# Antibody edits against an HTH LytTR-type domain-containing protein

Target, whose residues appear without a chain prefix: MAGLAVQTRDLYEDFEVERDILFFKLGSHGQVSFHGQNYNLKKRMSADEVQTLTRHASFVRLKSDCYVNAGKVSSIEDDRLYFGAKDAKSLTVSKRQQQLVRERMGR

Starting Fv, with heavy (HC) and light (LC) chains each numbered sequentially: VH: EVQLVESGGGLVQPGGSLRLSCATSGFTFKKYIMSWVRQPPGKALEWLGFIHSKMLMYTTEYSASVKGRFSISRDNSQSILYLQMNTLRAEDSATYYCARSSDKSNNMAYWGQGTSVTVSS VL: DIVMTQSPSSLAVSAGEKVTMSCKSSQSLLFEKFNINFLAWYQQKPGQSPKLLIYWASNRESGVPDRFTGSGSGTDFTLTINGVQAEDLAVYYCKQGLNGYTFGGGTKLELK

None of these antibodies has been made or assayed, so all structures and binding effects are predictions.

1. Problem: In the starting design, the first template, LC F31 of CDR-L1 rests against A47 and Q51 on a target helix. What does LC F31V do? Solution: It is predicted to impair binding. The mutant cannot be placed reliably on the target, so its contacts are unknown, but valine may be too short to replace the ring.

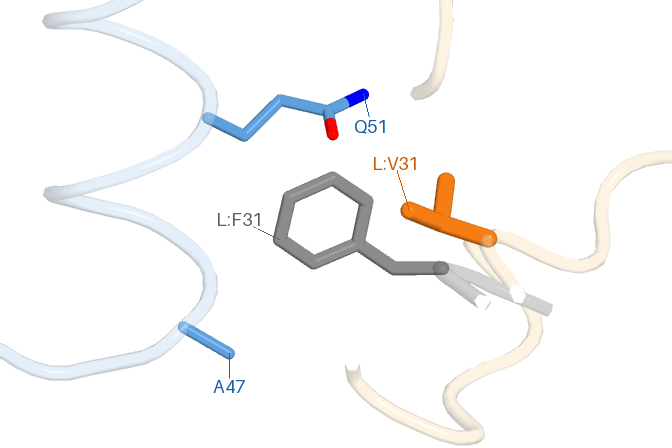
LC F31V beside A47 and Q51, with the old side chain gray, the new one orange and target residues blue. These views use one predicted model apiece and draw its polar contacts as dashes; the text goes by what most predictions agree on, which may be fewer bonds.

2. Problem: LC F38, also in CDR-L1, covers A47, D48 and Q51. How does LC F38W fare? Solution: Predicted binding is reduced. No trustworthy model of the complex emerges, so crowding by the larger indole is only a possible cause.

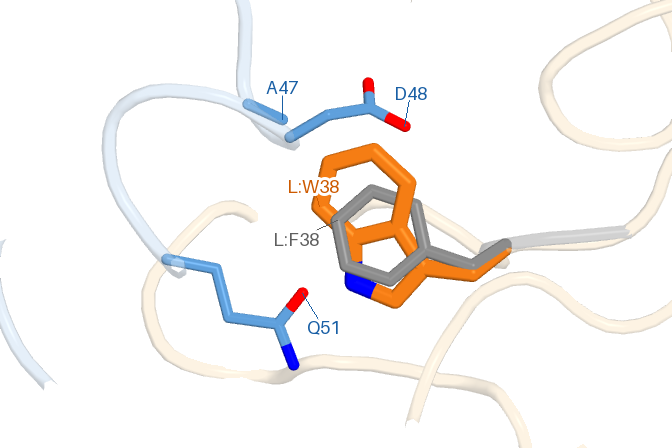
LC F38W, overlaid on the template's pose, with A47, D48 and Q51.

3. Problem: HC K30 in CDR-H1 forms a salt bridge with D14, and HC M57 in CDR-H2 lies against E18 and H56. What follows from HC K30R with HC M57S? Solution: Predicted binding is greatly improved, and this mutant becomes the template. HC R30 only grazes E13 and D14, while HC S57 hydrogen-bonds to E16. A small hydroxyl may suit this acidic stretch better than methionine, though neither edit can be credited alone.

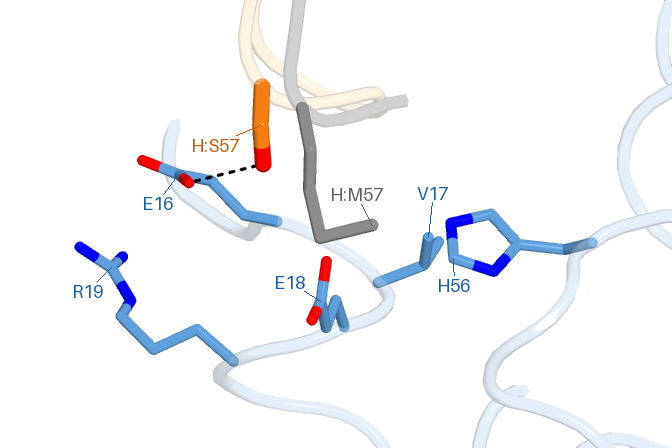
HC M57S with E16, V17, E18, R19 and H56.

4. Problem: HC R30 skims E13 and D14, and HC L56 in CDR-H2 contacts T52. What is the effect of HC R30N plus HC L56H? Solution: Predicted binding is about unchanged, and the template stays. HC N30 has no stable partner, HC H56 meets T52 and L53, and LC F31 picks up A47. Small gains and losses may cancel.

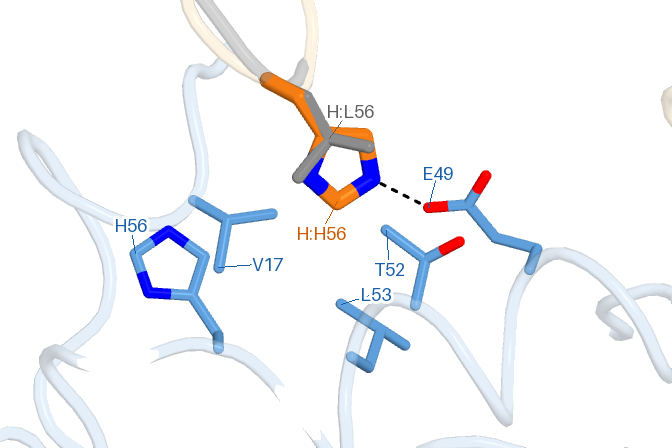
HC L56H among target residues V17, E49, T52, L53 and H56.

5. Problem: LC L98 in CDR-L3 hydrogen-bonds through its backbone to Q51 and R55. What happens with LC L98Y? Solution: The edit is predicted to improve binding and joins the template. Tyrosine keeps the backbone bonds and also lies against R55, plausibly because an aromatic ring pairs well with arginine's long, flat-ended side chain.

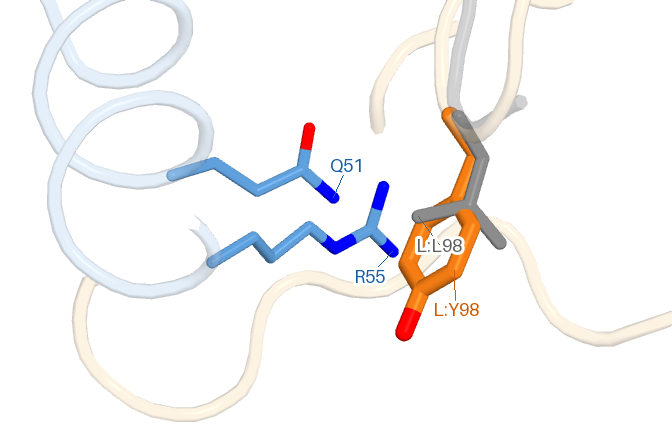
LC L98Y with Q51 and R55.

6. Problem: LC F31 now contacts A47, V50 and Q51, while LC Y98 bonds to Q51 and R55 and leans on the latter. How do LC F31S and LC Y98F fare together? Solution: Predicted binding is sharply reduced. Serine makes no lasting contact, and LC F98 keeps only the backbone bonds. CDR-H2 contacts also rearrange, with HC S57 losing E16. Removing the LC F31 ring is a likely contributor, given mutant 1, but the edits are not separated.

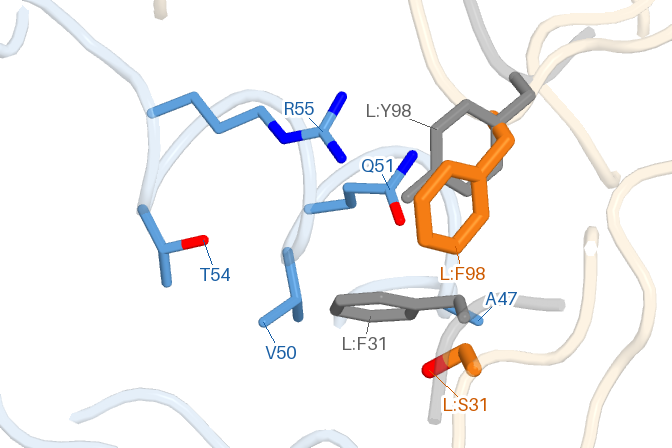
LC F31S and LC Y98F with A47, V50, Q51, T54 and R55.

7. Problem: HC S105 in CDR-H3 brushes S46 and D48, and LC F31 sits on A47, V50 and Q51. What do HC S105K and LC F31Y do? Solution: The pair is predicted to impair binding severely. The antibody shifts, leaving lysine in faint contact with S46 and tyrosine with V50 and Q51. LC F34 and LC I36 lose A47, and LC F38 loses D48, although CDR-H2 gains contacts. The added hydroxyl, the longer lysine or both may displace CDR-L1.

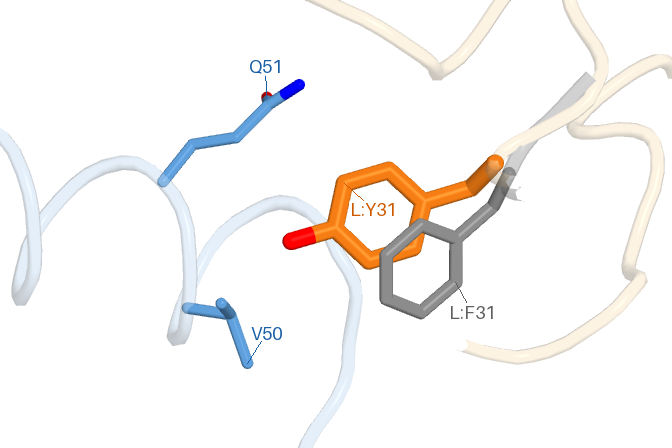
LC F31Y near V50 and Q51, with the template overlaid on the mutant's pose.

8. Problem: LC G97 in CDR-L3 just reaches Q51. How does LC G97R affect binding? Solution: Predicted binding is reduced, even though arginine forms a salt bridge with D48 and a hydrogen bond to Q51. Elsewhere, HC M55 loses its packing against V17 and LC W56 loses A47. Fitting a long side chain where there was none may cost more than the new bonds return.

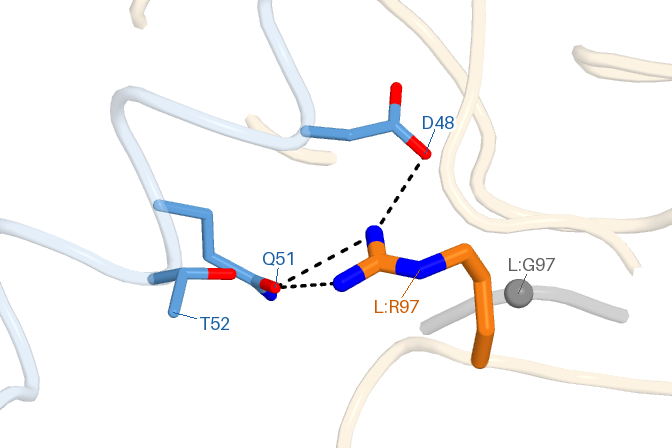
LC G97R with D48, Q51 and T52.

9. Problem: LC F38 presses against A47, D48 and Q51. What comes of LC F38M? Solution: This edit is predicted to impair binding. Methionine reaches the same residues, although LC Y98 stops leaning on R55. Taken with mutant 2, this suggests that the site prefers the size and rigidity of a phenyl ring.

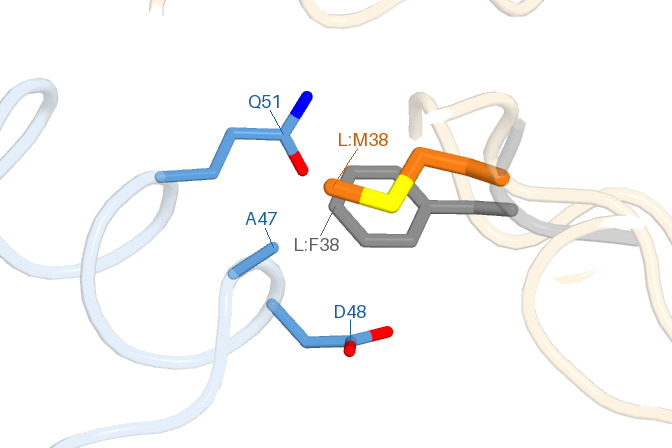
LC F38M with A47, D48 and Q51.

10. Problem: HC M55 in CDR-H2 nestles among F15, V17 and M45, and its backbone hydrogen-bonds to that of V17. What does HC M55N do? Solution: Predicted binding is essentially unchanged, so the template keeps methionine. Asparagine retains the F15 contact and the V17 bond, and adds hydrogen bonds to the backbone of E13 and F15. These may offset the lost hydrophobic contact.

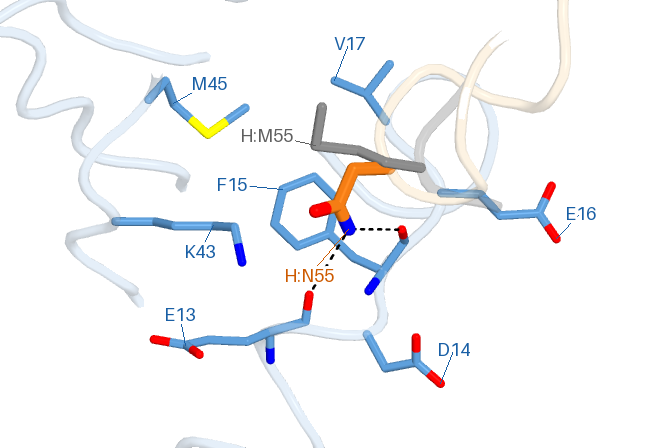
HC M55N with E13 through V17, K43 and M45.

11. Problem: With HC M55 still among F15, V17 and M45, how does HC M55F fare? Solution: Predicted binding is greatly reduced. The ring keeps those partners and the backbone bond, and also reaches the target's F34 and L53. The contacts do not explain the loss, though a rigid, bulky group may strain this pocket.

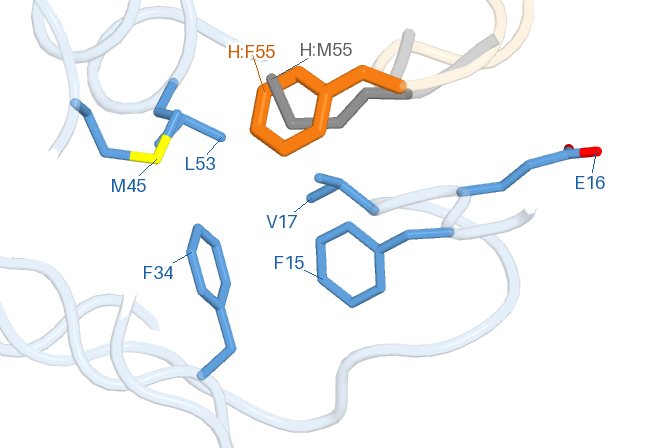
HC M55F with target residues F15, V17, F34, M45 and L53.

12. Problem: HC K104 in CDR-H3 makes glancing contact with S46. What is the result of HC K104L? Solution: The edit is predicted to impair binding. Leucine is just as peripheral, while LC K33 gains a salt bridge with D65 and LC Y98 a hydrogen bond to R55. These contacts offer no clear cause.

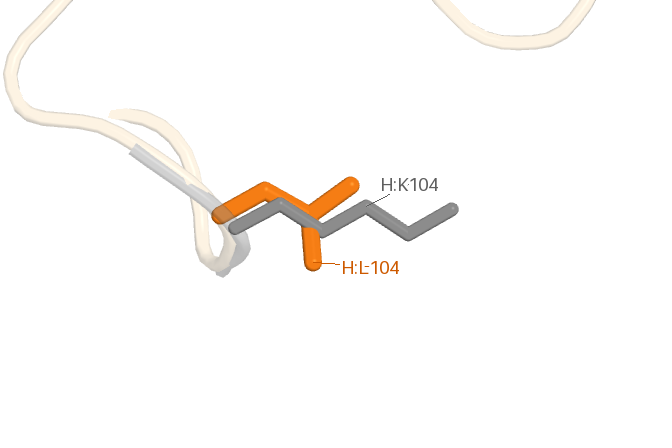
HC K104L, with no target residue near enough to draw.

13. Problem: HC M55 touches F15, V17 and M45. What happens with HC M55E? Solution: Predicted binding is strongly reduced. Glutamate keeps F15 and the V17 backbone bond and pairs with K43, but it lies near E49. The antibody shifts, breaking the links from HC R30 to D14 and from HC S57 to E16. Since neutral asparagine is tolerated, the likely trouble is negative charge in a partly hydrophobic site beside another acid.

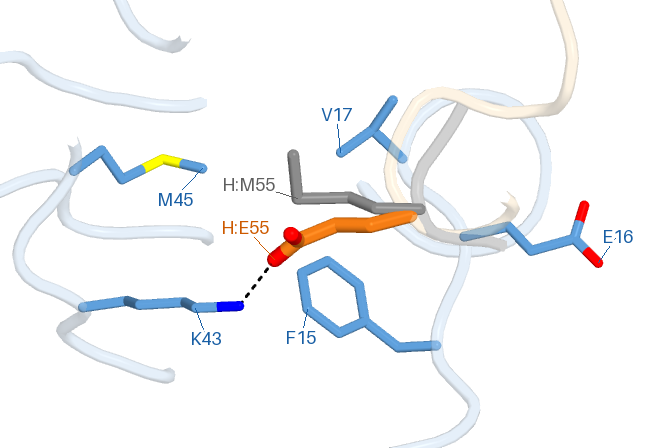
HC M55E with F15, E16, V17, K43 and M45.

14. Problem: HC L56 rests on T52. What does HC L56F do? Solution: Predicted binding is improved, making this mutant the template. Phenylalanine spans T52, L53 and H56, and neighboring HC M55 gains contact with K43. The broader ring probably covers the end of the target helix more fully.

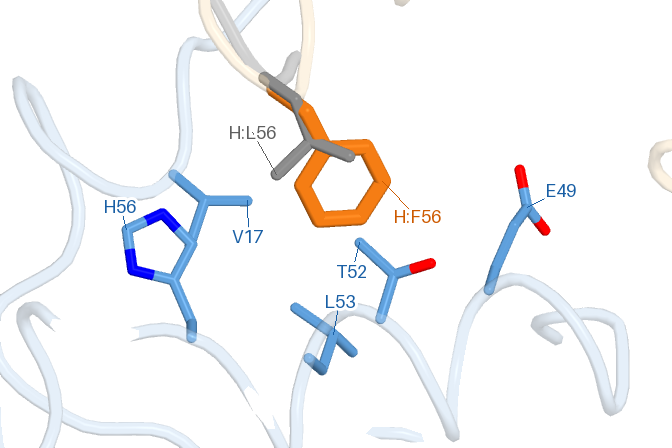
HC L56F among target residues V17, E49, T52, L53 and H56.

15. Problem: In this template, LC Y98 makes backbone hydrogen bonds to Q51 and R55. How does the reversion LC Y98L fare? Solution: Predicted binding is about the same, and tyrosine stays. Leucine keeps only the bond to R55. Tyrosine's packing against R55 is already absent from this template, which may explain why its earlier advantage fades.

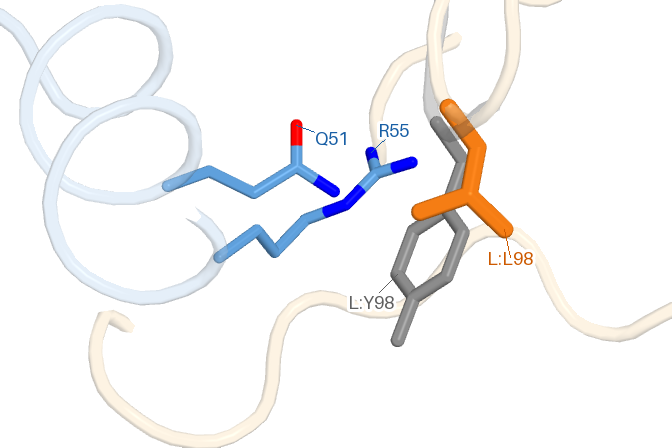
LC Y98L with Q51 and R55.

16. Problem: LC F34 in CDR-L1 lies across G30, A47 and V50. What follows from LC F34S? Solution: The edit leaves predicted binding roughly unchanged and is not adopted. Serine holds only A47, which LC F31 loses, while HC F56 gains V17 and LC K33 reaches T54, near the like-charged R61. The neighbors may adjust enough to make this ring dispensable.

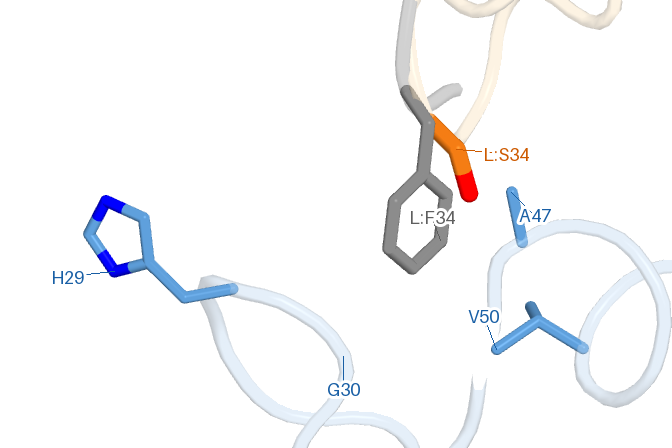
LC F34S with H29, G30, A47 and V50.

17. Problem: LC K33 in CDR-L1 touches L26, while LC N59 in CDR-L2 has no regular target partner. What do LC K33G and LC N59T do together? Solution: Predicted binding is little changed, and the template stands. Neither new residue engages the target consistently, suggesting that the L26 contact contributes little.

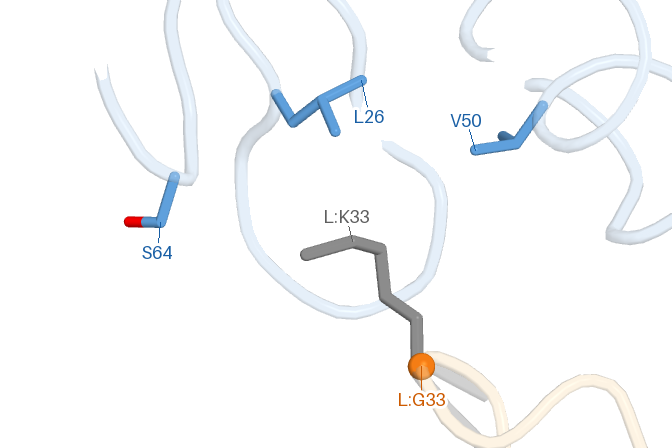
LC K33G with L26, V50 and S64.

The best design is mutant 14, which carries HC K30R, HC L56F, HC M57S and LC L98Y. Its interface is modelled with confidence, and its predicted binding is greatly improved over the start.

Final sequence: VH: EVQLVESGGGLVQPGGSLRLSCATSGFTFRKYIMSWVRQPPGKALEWLGFIHSKMFSYTTEYSASVKGRFSISRDNSQSILYLQMNTLRAEDSATYYCARSSDKSNNMAYWGQGTSVTVSS VL: DIVMTQSPSSLAVSAGEKVTMSCKSSQSLLFEKFNINFLAWYQQKPGQSPKLLIYWASNRESGVPDRFTGSGSGTDFTLTINGVQAEDLAVYYCKQGYNGYTFGGGTKLELK

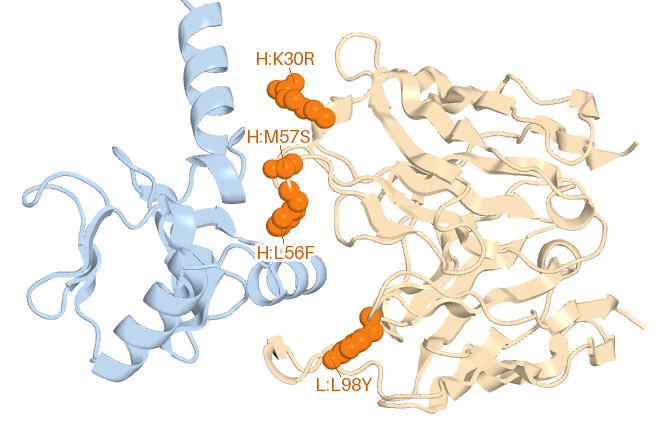
The final complex, with the target pale blue, the antibody pale orange and side chains that differ from the start as orange spheres.

Against this target, the predictions favor a binder that holds both the A47–R55 helix and the acidic stretch from D14 to E18. On the helix, they favor phenylalanine at LC 31 and LC 38, around A47 and Q51, and at HC 56, over T52 and L53. LC W56 and HC N106 supply hydrogen bonds to D48, though neither is varied. LC 98 bonds through its backbone, and tyrosine's advantage there depends on the template.

Along the acidic stretch, the favored design combines HC R30 and the unedited HC K54 at D14 with a small polar HC S57 at E16. HC 55 does best with an uncharged side chain of moderate size, methionine or asparagine, and its backbone paired with V17.

The predictions disfavor phenylalanine or glutamate at HC 55, arginine at LC 97, leucine at HC 104, and every mutant that replaces LC F31 or LC F38, whereas LC 33 and LC 34 tolerate small residues. An added contact or salt bridge does not by itself improve predicted binding, probably because the side chain must also fit without disturbing its neighbors.